Designing a minibinder against dihydrofolate reductase

Target, dihydrofolate reductase: MFISMWAQDKNGLIGKDGLLPWRLPNDMRFFREHTMDKILVMGRKTYEGMGKLSLPYRHIIVLTTQKDFKVEKNAEVLHSIDELLAYAKDIPEDIYVSGGSRIFQALLPETKIIWRTLIDAEFEGDTFIGEIDFTSFELVEEHEGIVNQENQYPHRFQKWQKMSKVV

Starting binder: MRRKYTPEEEREIEISDLALDALIVDQPAGDDDGPRRAFVAELEARYGPDAPDILREILELLEPSPGMVAVIERVLAR

The two are predicted to dock like this:
């Protein structure tokens, strides 16, 4: 099963040139703490925007239609959603999805948890989360982040959990 | 839930977070090195004598802009 994680501004912005348009260390730390020792799935734009960093104690899967796409050590390439779902069948732990918007949307039917950070500010960028259908999810946790010198934007962490289908 | 990490492993994790922050501040914004210098000054203040080694590790992880390289290398030359 998949867990999606993203941060967005007031307008649903999630990125600029594959990277974050803001510096918010609390959210970076939140992301790291949840993804330690996990598999991360991301699109090519996101992977390239992070400078192709191999994040320690995370295994990166880059999802792209590009057949010849090169990745660094400790990462691997899959070329379709179907290929990813087949890969995931033998994985007992949840797999984290870190963007971009097309990947979040494509995996929504298989997603059991959404963590989203709402940043109460506006930024400039090129990538938006778009419409996410939350009707099958229930908001189960919401926590305000601490605002200080290094974390200047009001922000909240939300956990949405897929509802059980009870008839 | 999480396994315990050694001090060396914790340092590796921390430097990875700093490298991502470096990418964010190194985004093109014209010729203004202000954000780059502010980031490096923050690391100097936070890590004191260890900051040069941290900055070297960031350079090894990234291919930063010439501006970021210049800012970091000026500190390393001291």
């Amino acid at each position: 099963m998949f867990i999606s994680m993203w941060a967005q501004d007031k307008n649903g912005l999630i990125g600029k040139d594959g990277l974050l348009p803001w510096r918010l260390p609390n959210d970076m730390r939140f992301f790291r703490e949840h993804t330690m020792d996990k598999i991360l799935v991301m699109g090519r734009k996101t992977y390239e925007g992070m400078g192709k960093l191999s994040l320690p104690y995370r295994h990166i899967i880059v999802l792209t239609t590009q057949k010849d796409f090169k990745v660094e050590k400790n990462a691997e390439v899959l070329h379709s959603i179907d290929e990813l779902l087949a890969y995931a069948k033998d994985i007992p732990e949840d797999i984290y999805v870190s963007g971009g918007s097309r990947i979040f949307q494509a995996l929504l039917p298989e997603t059991k948890i959404i963590w989203r950070t709402l940043i109460d500010a506006e930024f400039e960028g090129d990538t938006f989360i778009g419409e996410i259908d939350f009707t099958s999810f229930e908001l189960v946790e919401e926590h305000e982040g601490i605002v200080n010198q290094e974390n200047q934007y009001p922000h909240r962490f939300q956990k949405w959990q897929k509802m059980s289908k009870v008839v | 839930m999480r396994r315990k990490y050694t001090p060396e492993e914790e340092r590796e994790i921390e430097i990875s977070d700093l490298a991502l922050d470096a990418l964010i501040v190194d985004q093109p914004a014209g010729d203004d090195d202000g954000p780059r210098r502010a980031f490096v000054a923050e690391l100097e203040a936070r890590y004191g004598p260890d900051a040069p080694d941290i900055l070297r590790e960031i350079l090894e992880l990234l291919e930063p802009s010439p501006g970021m390289v210049a800012v970091i290398e000026r500190v390393l030359a001291r």

All structures and outcomes described here were predicted by computer models, and none was measured in an experiment.

Round 1. The starting design served as the first baseline and received two replacements in its first helix, D17->L/L23->F. Binder D17 had formed a salt bridge with target R32, and binder L23 had rested against target M50. The pair was predicted to weaken binding greatly, and the baseline was kept. The variant could not be placed reliably on the target, so its contacts were unknown. Leucine cannot pair with the charge of an arginine, and phenylalanine may have been too bulky beside the methionine, but either change or both could have been responsible.

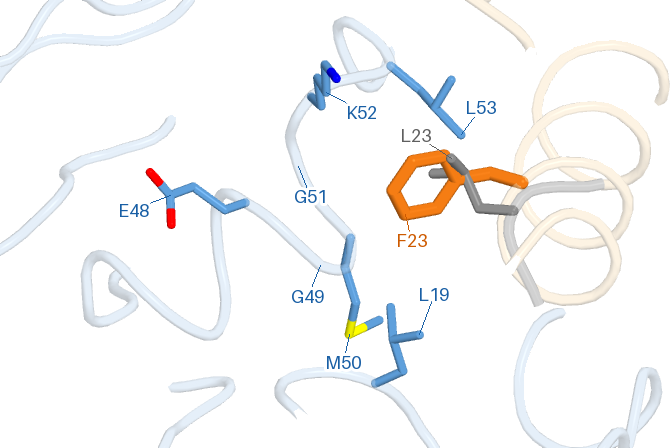
Binder L23->F near target L19, M50 and L53, with the old side chain in gray, the new one in orange and the target's residues in blue. Here and below, any dashes link polar atoms that lie close in one sampled model; the text follows the consensus of the predictions, so the two can differ.

Round 2. The replacement S16->T added a methyl group to a small side chain in the binder's first helix, where the serine had touched target P56. Computed binding was essentially unchanged, and the serine stayed. The threonine kept the proline contact and also reached target L53 and L55, while binder E42 came to lie against target E150. There was apparently room for a methyl beside this target loop, though the added contacts brought no clear benefit.

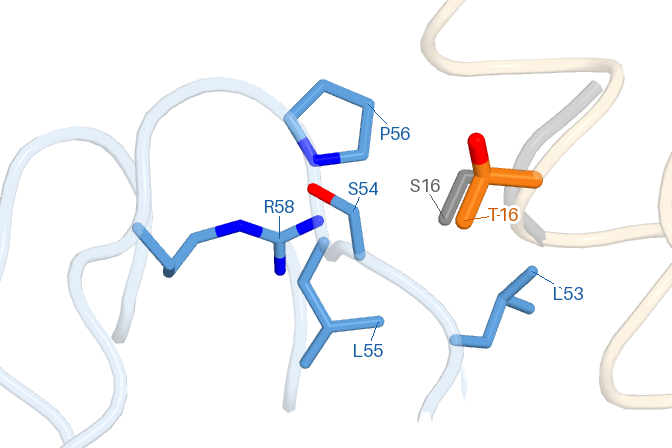
Binder S16->T beside target L53, L55 and P56.

Round 3. Binder Q27, further along the same helix, had made a hydrogen bond to the backbone of target L20. With Q27->R, the design was predicted to bind far worse, and the replacement was dropped. No dependable bound structure emerged. Arginine can also donate hydrogen bonds, but it is longer and positively charged, so it may have fitted poorly against a loop flanked by target K16 and R23.

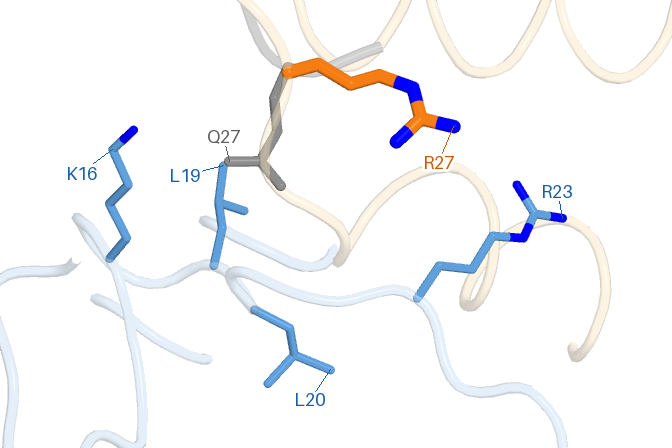
Binder Q27->R near target K16, L19, L20 and R23.

Round 4. Three replacements came together, E9->I/D21->Y/E42->D. In the binder's first helix, E9 had lain against target Y57, and D21 had formed a salt bridge with target R23. Binder E42, in the second helix, had paired with the same arginine while sitting near the like charge of target E150. The variant came out far behind in the prediction and was discarded. Binder I9 still touched Y57, and D42 kept its salt bridge. Binder Y21 lay against target R23, P25 and M28 and made a hydrogen bond to the backbone of target L24, but offered no negative charge. Elsewhere, binder L20 gained target M50, while binder Y5 lost Y57 and binder I24 lost R23. Removing an acidic partner of the arginine was a plausible cost, although no single replacement could be blamed.

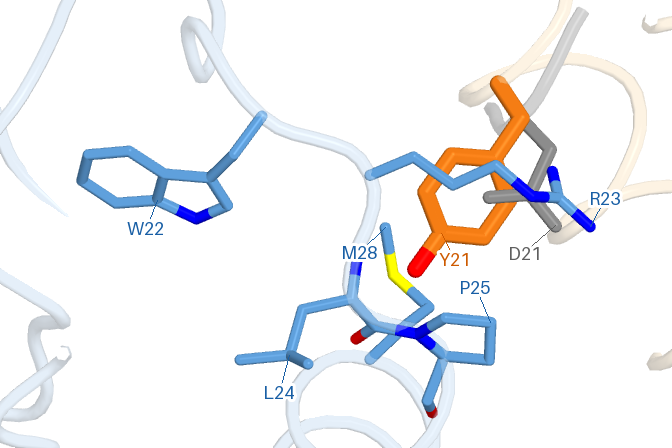
Binder D21->Y near target R23, L24, P25 and M28.

Round 5. The replacement R2->P fell in the loop at the start of the binder, where the arginine had only grazed target E33 and M36. It made no appreciable difference to predicted binding and was not adopted. The proline had no lasting contact with the target. This position probably lay too far toward the edge of the interface for its charge or flexibility to matter much.

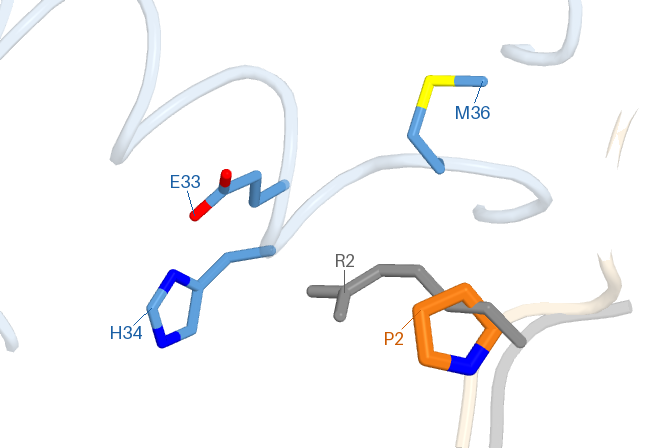
Binder R2->P near target E33 and M36.

Round 6. Binder S16, the serine touching target P56, was changed again, this time by S16->Y. Computed binding went down sharply, leaving the baseline as it was. The model found no convincing placement for the variant. Since threonine had been tolerated, the likeliest explanation was size: the space beside the target loop could take a methyl group but not an aromatic ring.

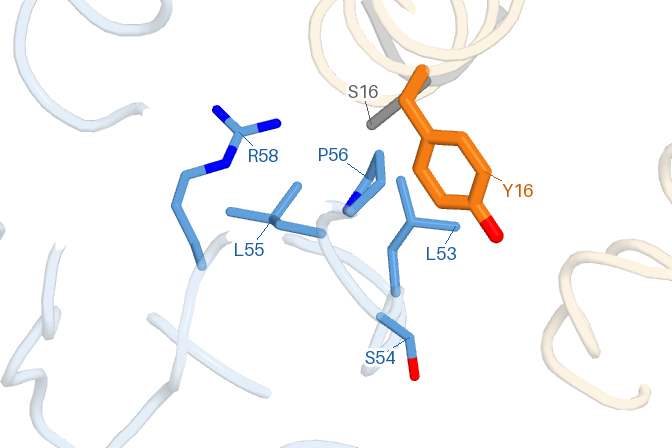
Binder S16->Y beside target L53, L55, P56 and R58.

Round 7. This round combined M1->Y/L20->F. Binder M1, at the tip of the chain, had made no persistent contact, while binder L20, in the first helix, had sat against target M28 and L53. The pair was predicted to diminish binding and was set aside. Binder Y1 also stayed clear of the target. Binder F20 kept the leucine's partners and added target L19, L20 and M50, and binder E12 settled against target Y57. These extra contacts did not explain the loss. The rigid ring may have suited the hydrophobic patch less well than leucine, but it was not tested alone.

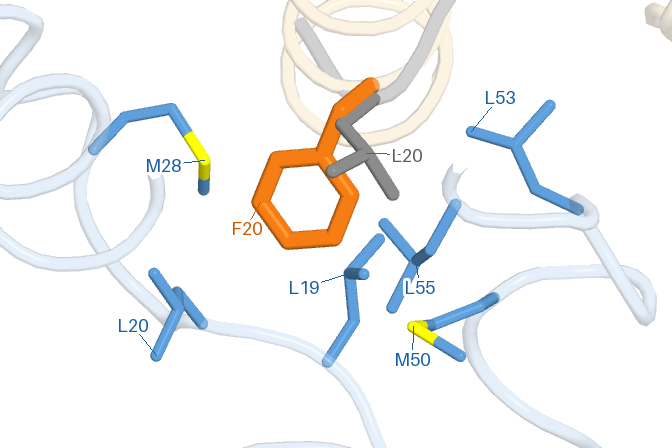
Binder L20->F among target L19, L20, M28, M50 and L53.

Round 8. The replacement I13->A shortened a side chain in the binder's first helix that had touched target R32, M36 and Y57. The design was predicted to bind better and became the new baseline. The alanine retained R32 and M36 but no longer reached Y57. Further along the helix, binder D17 gained target M28 and binder L20 gained target M50. Binder Y5 came to rest against target D37 and left Y57, and binder R46 lost a salt bridge with target E150. The branched isoleucine may have propped the helix away from the target, with alanine letting it seat more snugly.

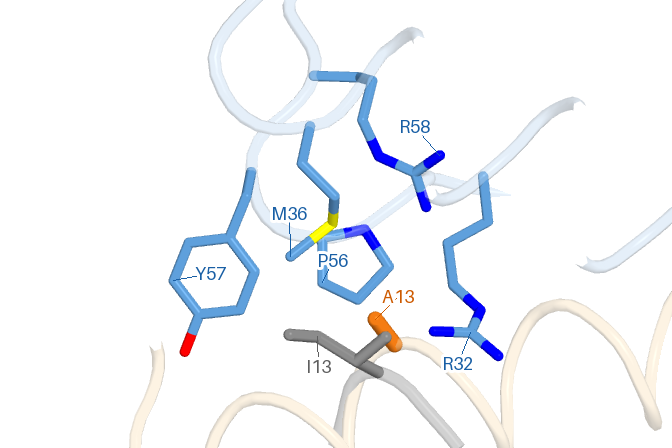
Binder I13->A near target R32, M36 and Y57.

Round 9. The baseline, now carrying A13, received E12->K/D21->E in its first helix. Binder E12 had touched target P56 and Y57, making a hydrogen bond to the latter, and binder D21 had formed its salt bridge with target R23. The combination was predicted to strengthen binding, and both replacements were carried forward. Binder K12 touched only P56, while binder Y5 regained Y57. Binder E21 preserved the salt bridge and also reached target P25. Glutamate may have helped by extending the side chain while keeping the charge that tyrosine had lacked in round 4, though its share could not be separated from that of the lysine.

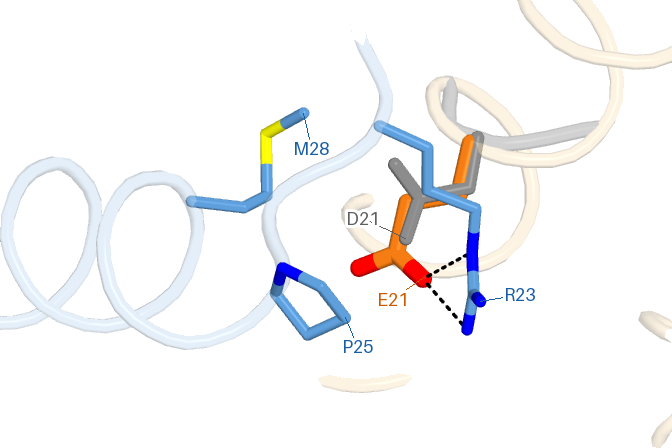
Binder D21->E near target R23, P25 and M28.

Round 10. The replacements were E9->D/L20->K/E42->R. Binder E9 had touched target Y57, and binder L20 had nestled among target M28, M50 and L53. Binder E42 had paired with target R23 and lain against target E150. Predicted binding fell steeply, and none of the three was kept. Binder D9 still touched Y57. Binder K20 kept the leucine's neighbors and made a hydrogen bond to target S54, while binder R42 faced R23 with a like charge. Binder L23 and L62 gained target L53 and binder I24 gained M50, but binder S16 lost target P56, and binder Y5 lost both Y57 and its hydrogen bond to target D37. Placing a charge in a hydrophobic patch and turning a salt bridge into a repulsion were both plausible costs.

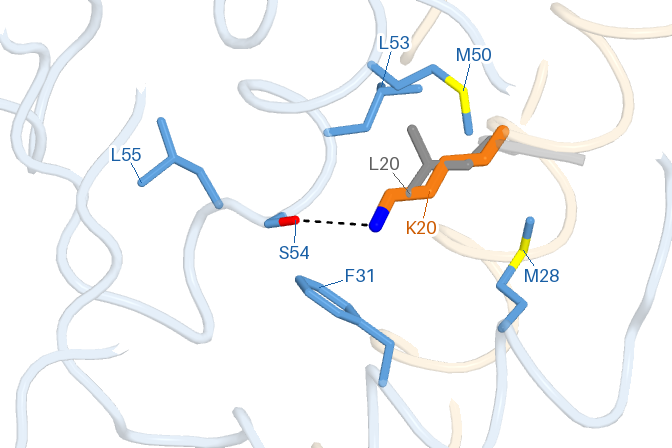
Binder L20->K among target M28, M50, L53 and S54.

Round 11. Here E42->R was made alone, replacing the second-helix glutamate that had bridged to target R23 beside target E150. The design came out behind in the prediction, so the glutamate remained. The new arginine lay against R23, positive next to positive. Binder F39 lost its contact with R23, binder E21 lost target P25, and binder Y5 lost target Y57. Pairing with R23 apparently mattered more than escaping the negative charge of E150. The loss was smaller than in round 10, suggesting that one or both of the other replacements there had added to it.

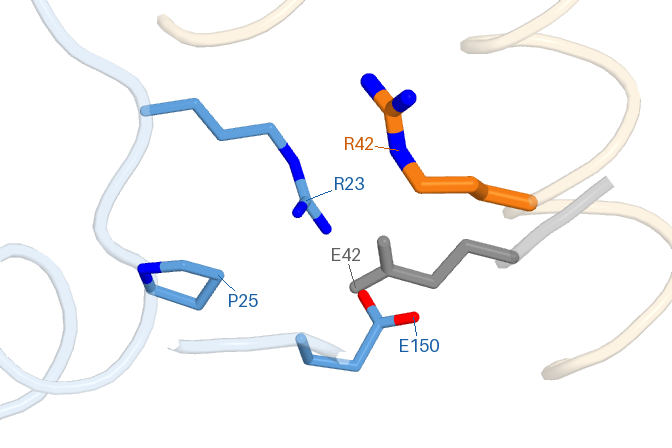
Binder E42->R near target R23, P25 and E150.

Round 12. This round introduced A19->T/P28->L/R46->I. In the binder's first helix, A19 had only brushed target L53, and P28 had made no sustained contact. Binder R46, in the second helix, had sat near the like charge of target R29. Computed binding went up, and all three replacements entered the baseline. Binder T19 made fuller contact with L53, which binder L61 no longer touched. Binder L28 skimmed target P21 and R23, and binder I46 skimmed target E150. Binder Q27 now lay against target K16 and L19 and recovered its hydrogen bond to the backbone of target L20, which had lapsed in the preceding baseline. A better fit against L53, a helix freed of proline and relief of charge repulsion could each have contributed, but none was isolated.

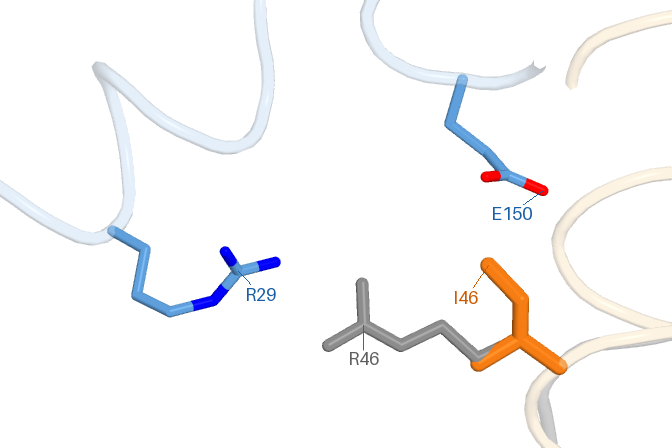
Binder R46->I near target R29 and E150.

Round 13. The first helix received T19->W/E21->Q/Q27->D. Binder T19 had touched target L53, and binder E21 had touched target P25 and formed a salt bridge with R23. Binder Q27 had lain against target K16 and L19, hydrogen-bonded to the backbone of target L20. The set was predicted to diminish binding severely and was rejected. The binder shifted on the target. Its W19 reached target M50 as well as L53, and its Q21 touched target M28 but offered R23 only a hydrogen bond. Binder D27 still touched target L19, yet lost the backbone bond and sat near the like charge of target D17. Added bulk, a lost salt bridge and a new repulsion were all possible causes.

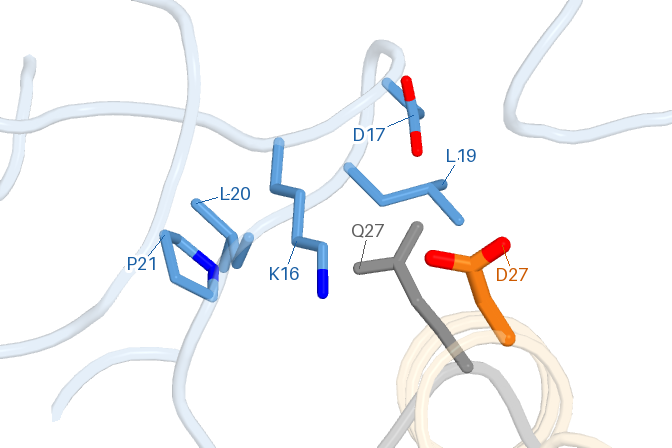
Binder Q27->D near target K16, D17, L19 and L20.

Round 14. The replacements were E9->N/I24->L/I46->P. Binder E9 had rested on target Y57, binder I24 had touched target L19, L20 and R23, and binder I46 had just reached target E150. The design was predicted to bind much worse, and the baseline stood. Binder N9 kept Y57 and added a hydrogen bond to it, but binder L24 retained only target L20, and binder P46 had no stable contact. Binder Y5 lost Y57 and its hydrogen bond to target D37, and binder K12 lost target P56. Leucine branches differently from isoleucine and may have fitted less well, while proline may have disturbed the second helix. Their separate effects remained unknown.

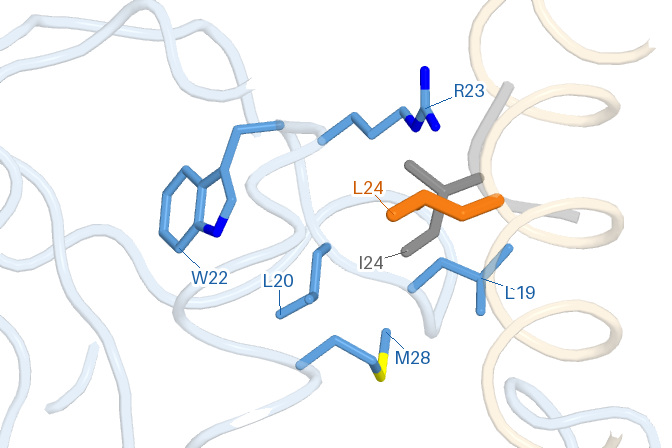
Binder I24->L near target L19, L20 and R23.

Round 15. The single replacement E9->F put an aromatic ring in the first helix where the binder's glutamate had lain against target Y57. It was predicted to weaken binding markedly and was not retained. The variant had no trustworthy bound arrangement, so contacts could not explain the result. The ring may have crowded the tyrosine. Alternatively, glutamate's particular length and charge may have mattered, since the variants with isoleucine, aspartate or asparagine here had also fallen behind, though always with other replacements.

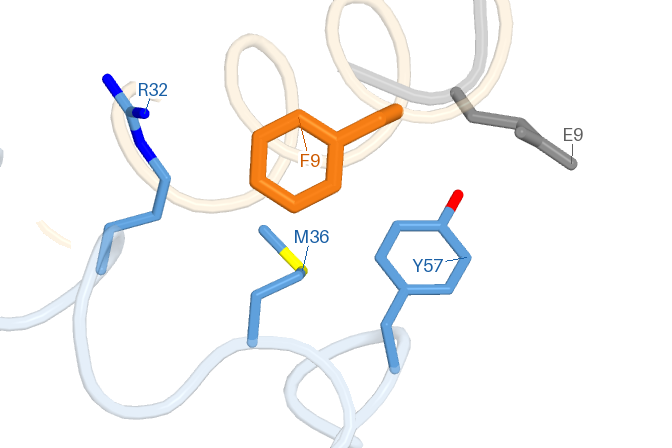
Binder E9->F near target R32, M36 and Y57.

The best design was the baseline from round 12, carrying E12->K/I13->A/A19->T/D21->E/P28->L/R46->I. It was predicted to bind far better than the starting design, and its interface was modelled with confidence.

Final binder: MRRKYTPEEERKAEISDLTLEALIVDQLAGDDDGPRRAFVAELEAIYGPDAPDILREILELLEPSPGMVAVIERVLAR

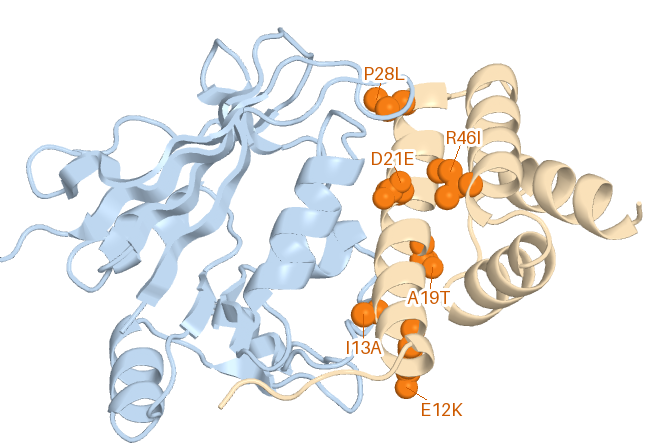
The whole final complex, with the target in pale blue, the binder in pale orange and the side chains that differ from the start as orange spheres.

The predictions favored a binder whose first helix carried most of the interface, with hydrophobic side chains of moderate size at its center. Binder L20 lay against target M28, M50 and L53, binder L23 against target M50, and binder I24 against target L19, L20 and R23. Small residues suited the neighboring positions: alanine at 13 against target R32 and M36, serine or threonine at 16 against target P56, and threonine at 19, adopted as part of a group, against target L53.

Around this center, the predictions favored acidic partners for the target's arginines, with binder D17 facing R32 and binder E21 and E42 facing R23. Of these, only position 42 was tested alone. They also favored glutamine at binder position 27, bonded to the backbone of target L20, and glutamate at position 9, against target Y57. Binder Y5, never varied, held that end of the interface through target M36, D37 and Y57.

The clearest things to avoid, judging from the predictions for single replacements, were aromatic rings at binder positions 9 and 16 and arginine at 27 and 42. Combined replacements also cast doubt on aromatic rings at 19, 20, 21 and 23, on lysine at 20, aspartate at 27 and proline at 46, and on removing the acid at 17 or 21. Overall, the predictions favored side chains that matched the local space and charge over those that simply touched more of the target.